The target is a PadR family transcriptional regulator from Eubacteriales, possibly a single domain of it.

Target sequence: MDAQLKRGALELCLLSDVAKQEQYGYDIIKRLRQSFPDVEESSFYAILRRLHREGSLEQFSGKTSGGPPRKYYRVTPRGWQKLEEQAADWKTLVAIVARHLEGL

Starting nanobody, numbered sequentially along the chain: QVQLVESGGGLVRPGGSLRLSCAASGSSISDYFMGWYRQAPGKQRELVARILTDGGTVYADSVKGRFTISRDNAKNAVYLQMNSLKPEDTAVYYCNALHREDLSQSYWGQGTQVTVSS

In silico complex, binder last:
Amino acid sequence: MDAQLKRGALELCLLSDVAKQEQYGYDIIKRLRQSFPDVEESSFYAILRRLHREGSLEQFSGKTSGGPPRKYYRVTPRGWQKLEEQAADWKTLVAIVARHLEGL
Amino acid sequence: QVQLVESGGGLVRPGGSLRLSCAASGSSISDYFMGWYRQAPGKQRELVARILTDGGTVYADSVKGRFTISRDNAKNAVYLQMNSLKPEDTAVYYCNALHREDLSQSYWGQGTQVTVSS
Repeated sequence: MDAQLKRGALELCLLSDVAKQEQYGYDIIKRLRQSFPDVEESSFYAILRRLHREGSLEQFSGKTSGGPPRKYYRVTPRGWQKLEEQAADWKTLVAIVARHLEGL
Repeated sequence: QVQLVESGGGLVRPGGSLRLSCAASGSSISDYFMGWYRQAPGKQRELVARILTDGGTVYADSVKGRFTISRDNAKNAVYLQMNSLKPEDTAVYYCNALHREDLSQSYWGQGTQVTVSS
């Protein structure tokens, strides 16, 4: 899959996954790598860090059943607005592409 | 497809309280993340509060501690309790439903006016 095409989808998928509930960053990345096995964990952590820095995610520490404390993520009000916009844009893009692929 | 109708808006003095209601029809809200947005004149619509399907909540910093979102799936309704109202809370308040399995499925109500004025 082309890297530029995949990049737009990765952020949307990551933000959507976090929106469902508070989650450890490790668990988020583990699930997303099932859909995108060729994407390195560092790429997902970079997206999480960017979304946190821009205010779309808030980050906090929590205990795990084992190992060191892990970072949890929650979607902020700004993040919900971003998610809604990106999801609508993606739906529009998919419809446009589908029309242009007809007849191939 | 979900239809949303807001009610409970009105004029209130600073420090007062209002409770907004959002009645949903067409589908059960049990599969929807529900939210309240507001839009003041000349400003962009902003998220005020959201309640997830598992009951988790998110609030804008400007309303934390003053507003409480709740849902009643049996009555197919969502509420926003607004306490300690300030003039800057003056806006049209909109109910929003966002399908938890397809976040591109989003539905909006027509809005209810809230005016906080001395």

The structures and effects described here are computed, not measured, with each outcome judged at the predicted interface.

The first mutant changes L to Y at position 52, in the nanobody's CDR2. The starting design cannot be placed reliably on the target, so the leucine has no known partners. The mutant is predicted to bind worse and is dropped. Its placement is just as uncertain, leaving no contacts to explain why.

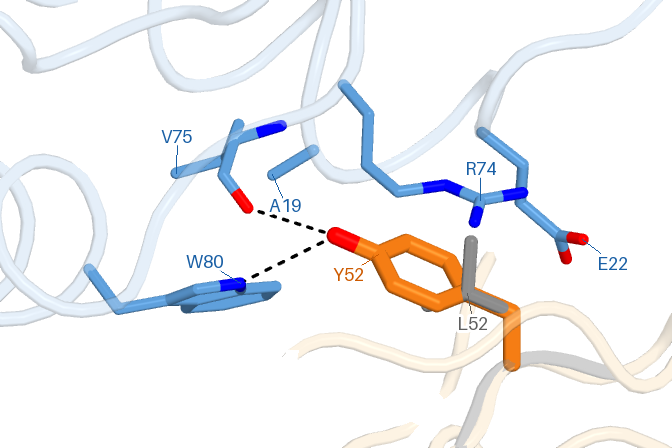
Position 52, L to Y, near target E22, R74 and W80, with the old binder laid onto the new pose; old side chains are gray, new ones orange and target residues blue. These views use one predicted model apiece and draw its polar contacts as dashes; the discussion ignores those that don't recur across predictions.

Again from the start, Y becomes T at position 59, another CDR2 residue without assignable contacts. This is predicted to boost binding greatly and becomes the best design so far. A credible pose appears, yet T59 only grazes target P77, so the benefit is probably indirect.

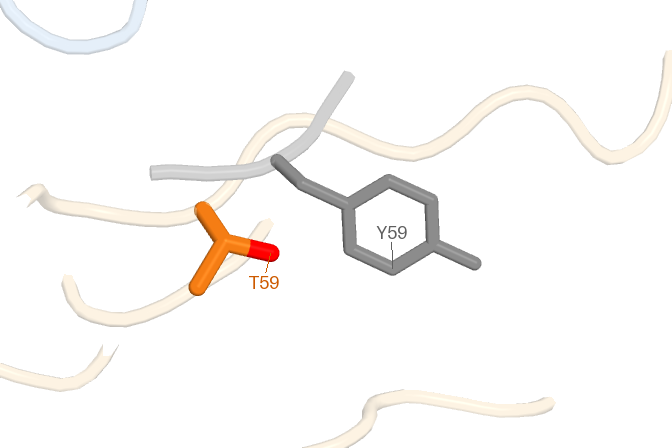
Position 59, Y to T, with no target residue close enough to draw.

Next come L to F at position 52, D to Y at 54 and G to S at 56. Binder L52 rests against target E22 and W80, and G56 brushes target Q23. Binder D54 lies against E22 in a backbone hydrogen bond, despite their like charges. The calculation strongly disfavors the mutant. The nanobody docks differently, with F52 against target W80, L83 and E84, Y54 skimming E84, and S56 hydrogen bonding to target K91. The bulkier loop may not fit its former site.

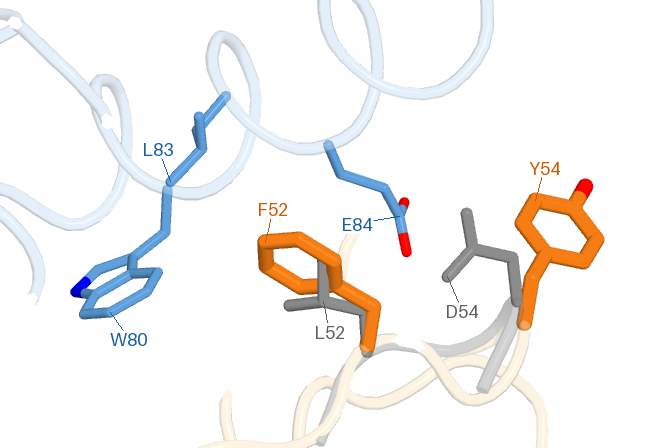
L to F at 52 and D to Y at 54 near target W80, L83 and E84, with the old binder laid onto the new pose.

Another mutant takes R to K at position 50, V to A at 58 and R to K at 100. Binder R50 lies against target W80 and forms a salt bridge with E84, V58 covers target T76, P77 and W80, and R100 in CDR3 just reaches target K20 and E22. Predicted binding is far worse, and no reliable pose remains. The charges are preserved, so lost side-chain shape and surface are the likelier cause.

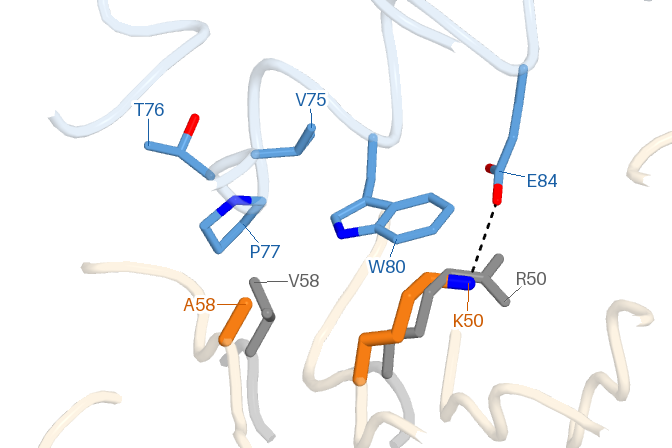
V to A at 58 and R to K at 50, with target T76, P77, W80 and E84.

L to Y at position 52 returns, with L to Y at 98 and S to A at 106. Binder L52 touches target E22 and W80, L98 in CDR3 touches target W80 and E84, and S106 has no consistent partner. The combination is predicted to strengthen binding and becomes the best design so far. Both tyrosines lie against W80, with Y52 hydrogen bonding to it and Y98 to E84, while A106 stays clear. Binder T57 and V58 now engage target R74, and L103 reaches W80. Binder F33 leaves target A19 and E22, and L47 loses a backbone hydrogen bond to target Q81. Rings with polar tips plausibly suit a tryptophan beside a glutamate, though no substitution is isolated and Y52 alone did not help the starting design.

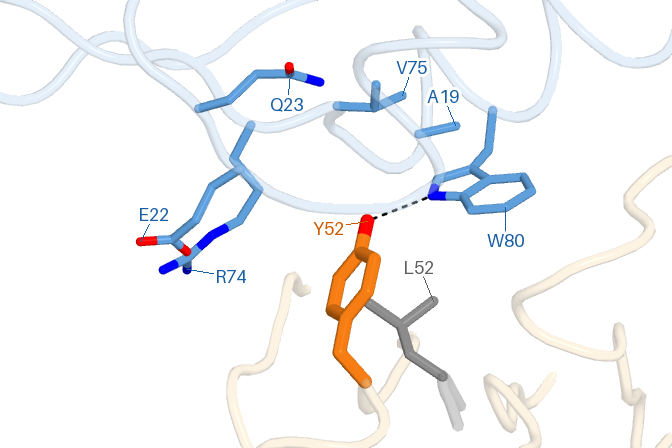
Position 52, L to Y, among target E22, R74, V75 and W80.

On this new background, F becomes S at position 33, R becomes S at 50 and Y becomes R at 52. All three original side chains touch target W80, and F33, in CDR1, also meets target K20. Binding is predicted to weaken sharply. The nanobody has no dependable placement, probably because much of its cover over the tryptophan is gone.

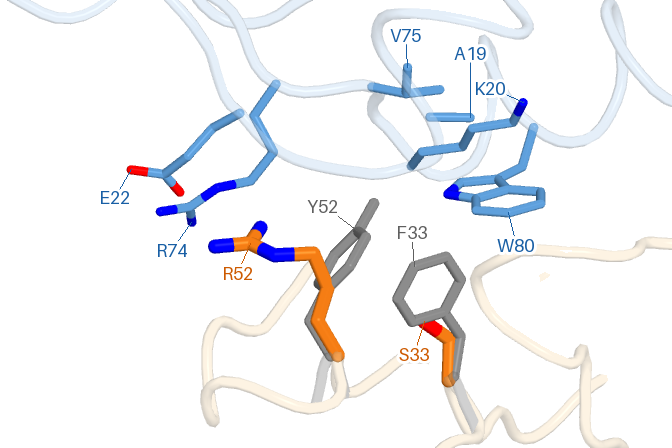
Y to R at 52 and F to S at 33 near target K20 and W80, with the mutant laid onto the earlier pose.

The next substitutions are F to L at position 33, Y to N at 98 and L to Y at 103. Binder F33 and L103 both contact target K20 and W80, while Y98 bridges W80 and E84. This mutant is predicted to bind much worse, and its pose is uncertain. Asparagine may be too short to replace the bridge, or tyrosine too large at 103.

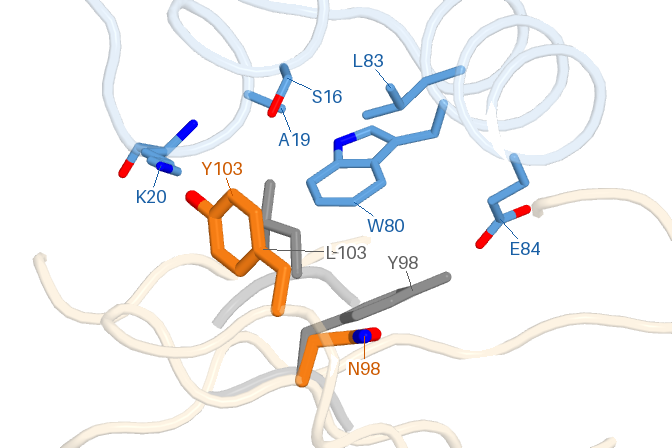
L to Y at 103 and Y to N at 98 near target K20, W80 and E84, with the mutant laid onto the earlier pose.

Within CDR2, R changes to Q at position 50, V to F at 58 and T to M at 59. Binder R50 touches target W80, V58 sits against target R74 and P77, and T59 grazes P77. The set is heavily disfavored by the calculation and gives no trustworthy pose. Crowding by the ring at 58 is one possibility, and loss of the arginine another.

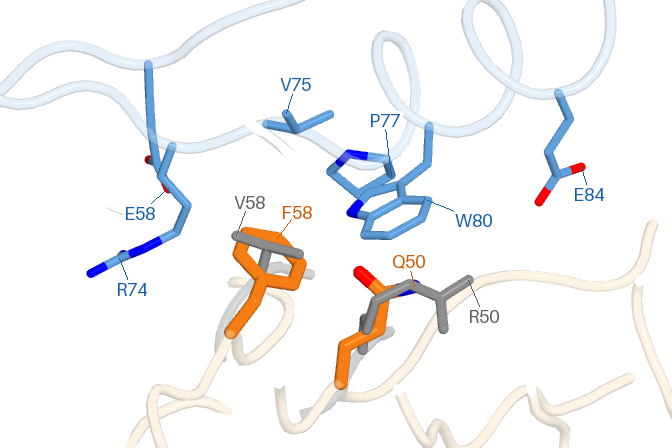
V to F at 58 and R to Q at 50, with target R74, P77 and W80.

T to A at position 57 alters a residue that makes a backbone hydrogen bond to target R74. Predicted binding is essentially unchanged, and the best design so far keeps T57. The alanine only brushes R74, while binder F33 gains contact with target A19. That hydrogen bond appears dispensable.

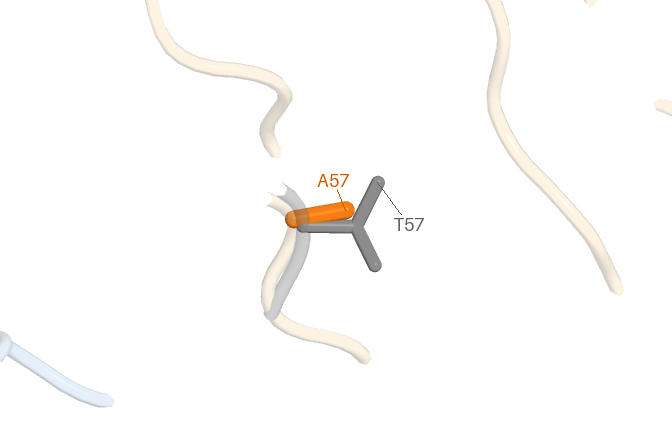
Position 57, T to A, with no target residue near enough to show.

Y to I at position 52 replaces the ring that touches and hydrogen bonds to target W80. The substitution is predicted to diminish binding severely. Isoleucine makes only glancing contact with target A19, K20, Q21 and W80. Binder T57 and V58 also lose their hold on target R74, and Y98 leaves W80. In this background, the tyrosine seems to help seat its neighbors.

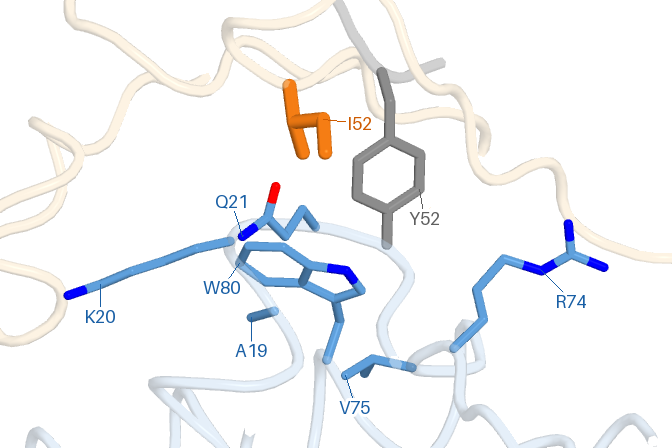
Position 52, Y to I, with target A19, K20, Q21 and W80.

D to S at position 54 changes a residue that now has no lasting target contact. The calculation disfavors it. Serine finds no partner either, while binder Y52 loses its snug fit against target W80 and T57 its bond to target R74. Any effect is presumably indirect, perhaps through the shape of CDR2.

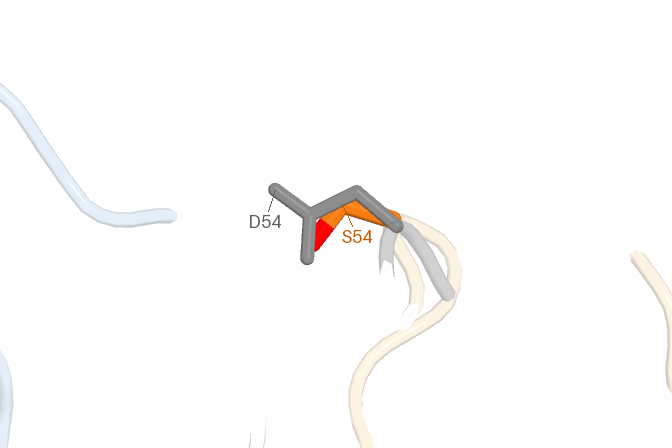
Position 54, D to S, with no target residue within drawing range.

In CDR3, Y becomes N at position 98, R becomes Y at 100 and S becomes E at 104. Binder Y98 spans target W80 and E84, R100 skims target K20, and S104 makes a backbone hydrogen bond to target K91. Much weaker binding is predicted, with no convincing pose. As before, asparagine may be a poor substitute for Y98, though the other changes could contribute.

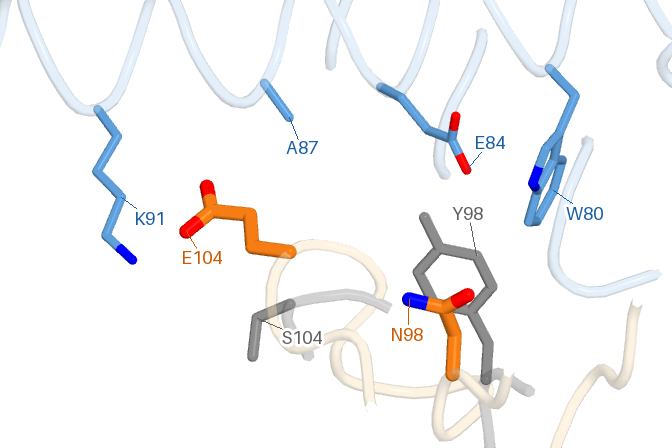
Y to N at 98 and S to E at 104, with target W80, E84 and K91.

The following mutant combines R to S at position 50, R to Q at 100 and L to F at 103. Binder R50 contacts target W80, R100 lightly meets target K20, and L103 lies against both. It is predicted to bind far worse and cannot be docked with confidence. Shrinking one neighbor of W80 while enlarging another may spoil the fit.

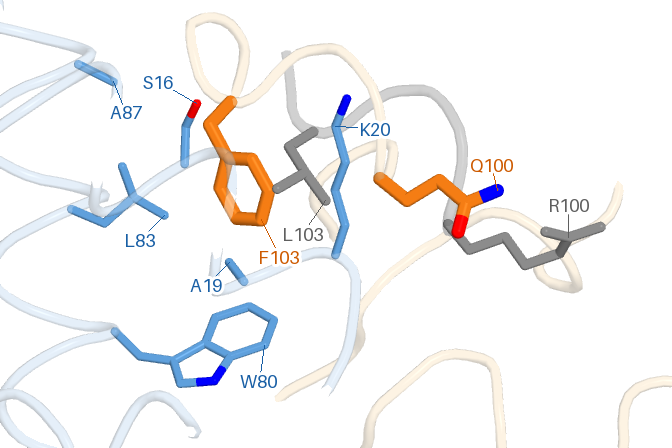
L to F at 103 and R to Q at 100 near target S16, K20 and W80.

Then F becomes W at position 33, R becomes F at 50 and Y becomes F at 98. Each original residue touches target W80, with F33 also reaching target K20 and Y98 hydrogen bonding to E84. The calculation comes out strongly against this mutant, and the pose is unresolved. Aromatic surface alone is apparently insufficient, perhaps because shape and polar groups matter too.

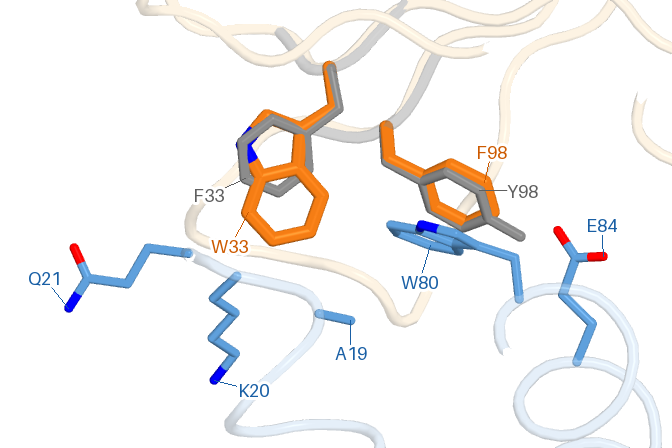
F to W at 33 and Y to F at 98 near target K20, W80 and E84, with the mutant laid onto the earlier pose.

Y to F at position 32 accompanies T to Y at 59 and L to I at 103. Binder Y32 has no regular partner, T59 grazes target P77, and L103 contacts target K20 and W80. These are predicted to weaken binding. Positions 32 and 59 remain peripheral, but I103 trades W80 for target S16, and binder Y98 no longer rests against E84. Either the lost contacts or the restored Y59 could be responsible.

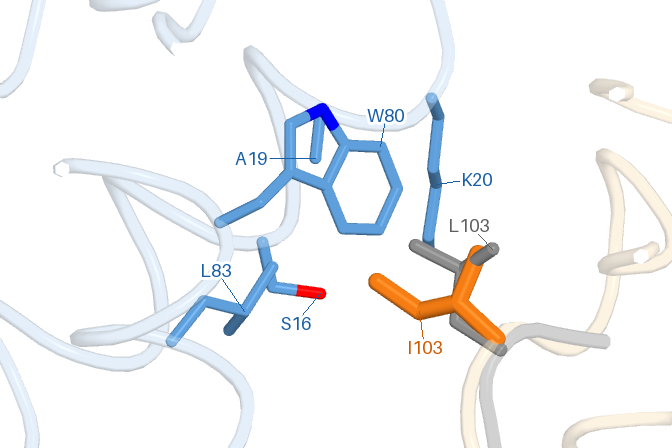
Position 103, L to I, with target S16, K20 and W80.

Next, F changes to K at position 33, Y to F at 98 and L to V at 103. Binder F33 and L103 share target K20 and W80, and Y98 links W80 to E84. Predicted binding falls steeply. All three replacements still touch W80, with K33 hydrogen bonding to the backbone of target A19 and V103 reaching target S16, A19 and L83. However, neither holds K20, and F98 lacks the hydroxyl for E84, losses that may outweigh the gains.

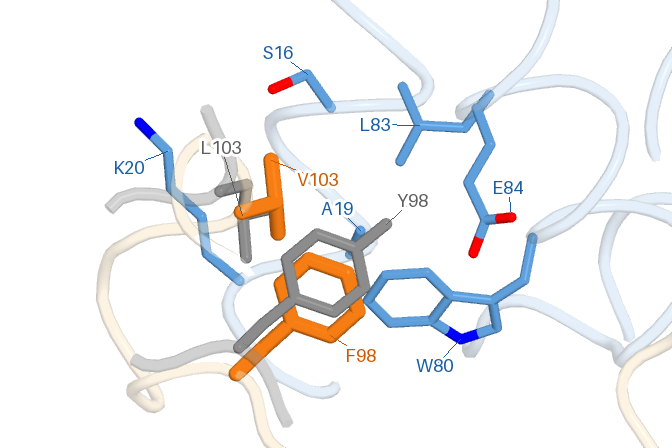
L to V at 103 and Y to F at 98, with target A19, W80, L83 and E84.

T to A at position 57 is now joined by T to Y at 59 and L to P at 103. Binder T57 bonds to target R74, T59 brushes target P77, and L103 meets target K20 and W80. The mutant is predicted to bind much worse and has no settled pose. Since A57 was neutral alone, suspicion falls on Y59 or on proline constraining CDR3.

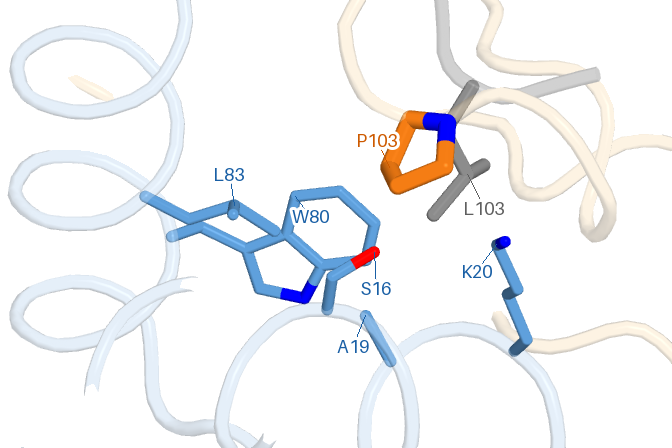
Position 103, L to P, near target S16, K20 and W80.

Another CDR3 mutant carries R to T at position 100, L to I at 103 and S to T at 104. Binder R100 skims target K20, L103 contacts K20 and W80, and S104 has its backbone bond to target K91. This is disfavored by the calculation. T100 still skims K20, T104 keeps the bond and leans against K91, and binder F33 gains target A19. But I103 again exchanges W80 for target S16, suggesting that leucine's shape fits better.

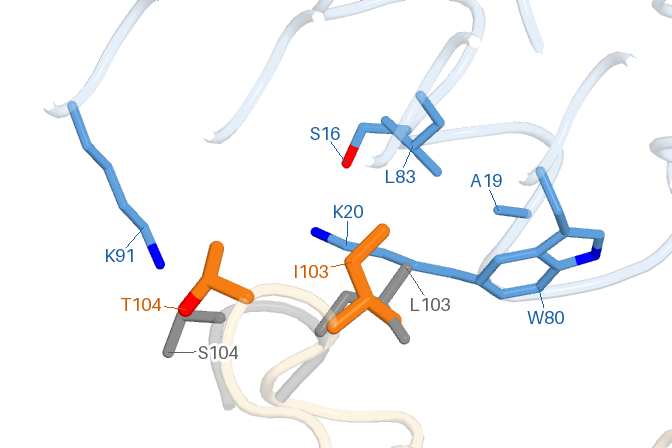
L to I at 103 and S to T at 104, with target S16, K20, W80 and K91.

Three previously seen substitutions are combined: F to L at position 33, D to S at 54 and T to A at 57. Binder F33 contacts target K20 and W80, D54 has no stable partner, and T57 bonds to target R74. The mutant is predicted to bind better and becomes the best design so far. L33 keeps both contacts, S54 hydrogen bonds to target E22, and A57 just grazes R74. Binder V58 gains target T76 and L103 gains A19. Y52 and Y98 fit less closely against W80 and E84, respectively, but keep their hydrogen bonds, while S104 loses its bond to target K91. A neutral hydroxyl should suit E22 better than aspartate, but S54 alone was disfavored, so the gain probably depends on the combination.

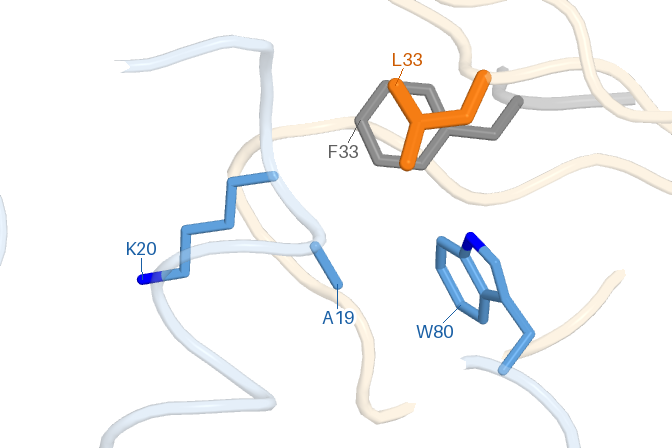
Position 33, F to L, with target A19, K20 and W80.

This is the best design overall, predicted to bind far better than the start and with a confidently modelled interface. It carries the substitutions to L33, Y52, S54, A57, T59, Y98 and A106.

Final sequence: QVQLVESGGGLVRPGGSLRLSCAASGSSISDYLMGWYRQAPGKQRELVARIYTSGGAVTADSVKGRFTISRDNAKNAVYLQMNSLKPEDTAVYYCNAYHREDLSQAYWGQGTQVTVSS

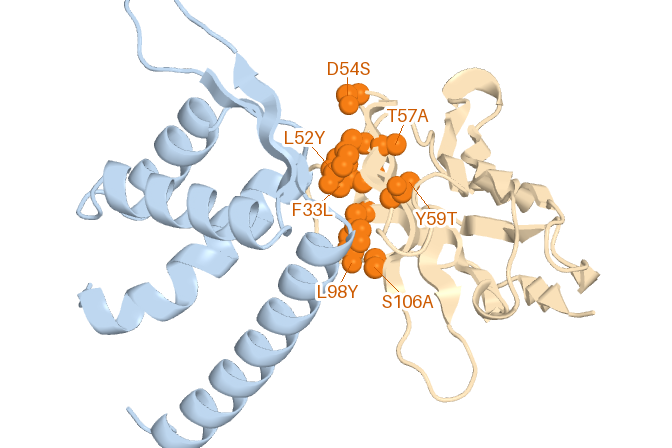
The final complex, with the target pale blue, the binder pale orange and side chains that differ from the start as orange spheres.

The predictions favor a binder that surrounds the target's helical W80, using L33, framework L47, R50, Y52, Y98 and L103. Tyrosines supply both surface and hydrogen bonds: Y52 to W80 and the backbone of target V75, and Y98 and framework Y37 to target E84. Leucines at 33 and 103 suit target K20, with L103 also covering A19. Compact V58 fits against target R74, T76 and P77, with framework L47 and A60 also meeting the proline. At the edge, threonine is preferred to tyrosine at 59, and serine at 54 pairs with target E22 when L33 and A57 accompany it.

The calculations argue against isoleucine at 52 and, more tentatively, against replacing R50, V58, Y98 or L103. Every mutant that altered those four from their final identities was disfavored, although each carried other substitutions too. What the predictions favor is a close fit around W80, with hydroxyl groups facing the nearby glutamates and no added bulk at 58 or 103.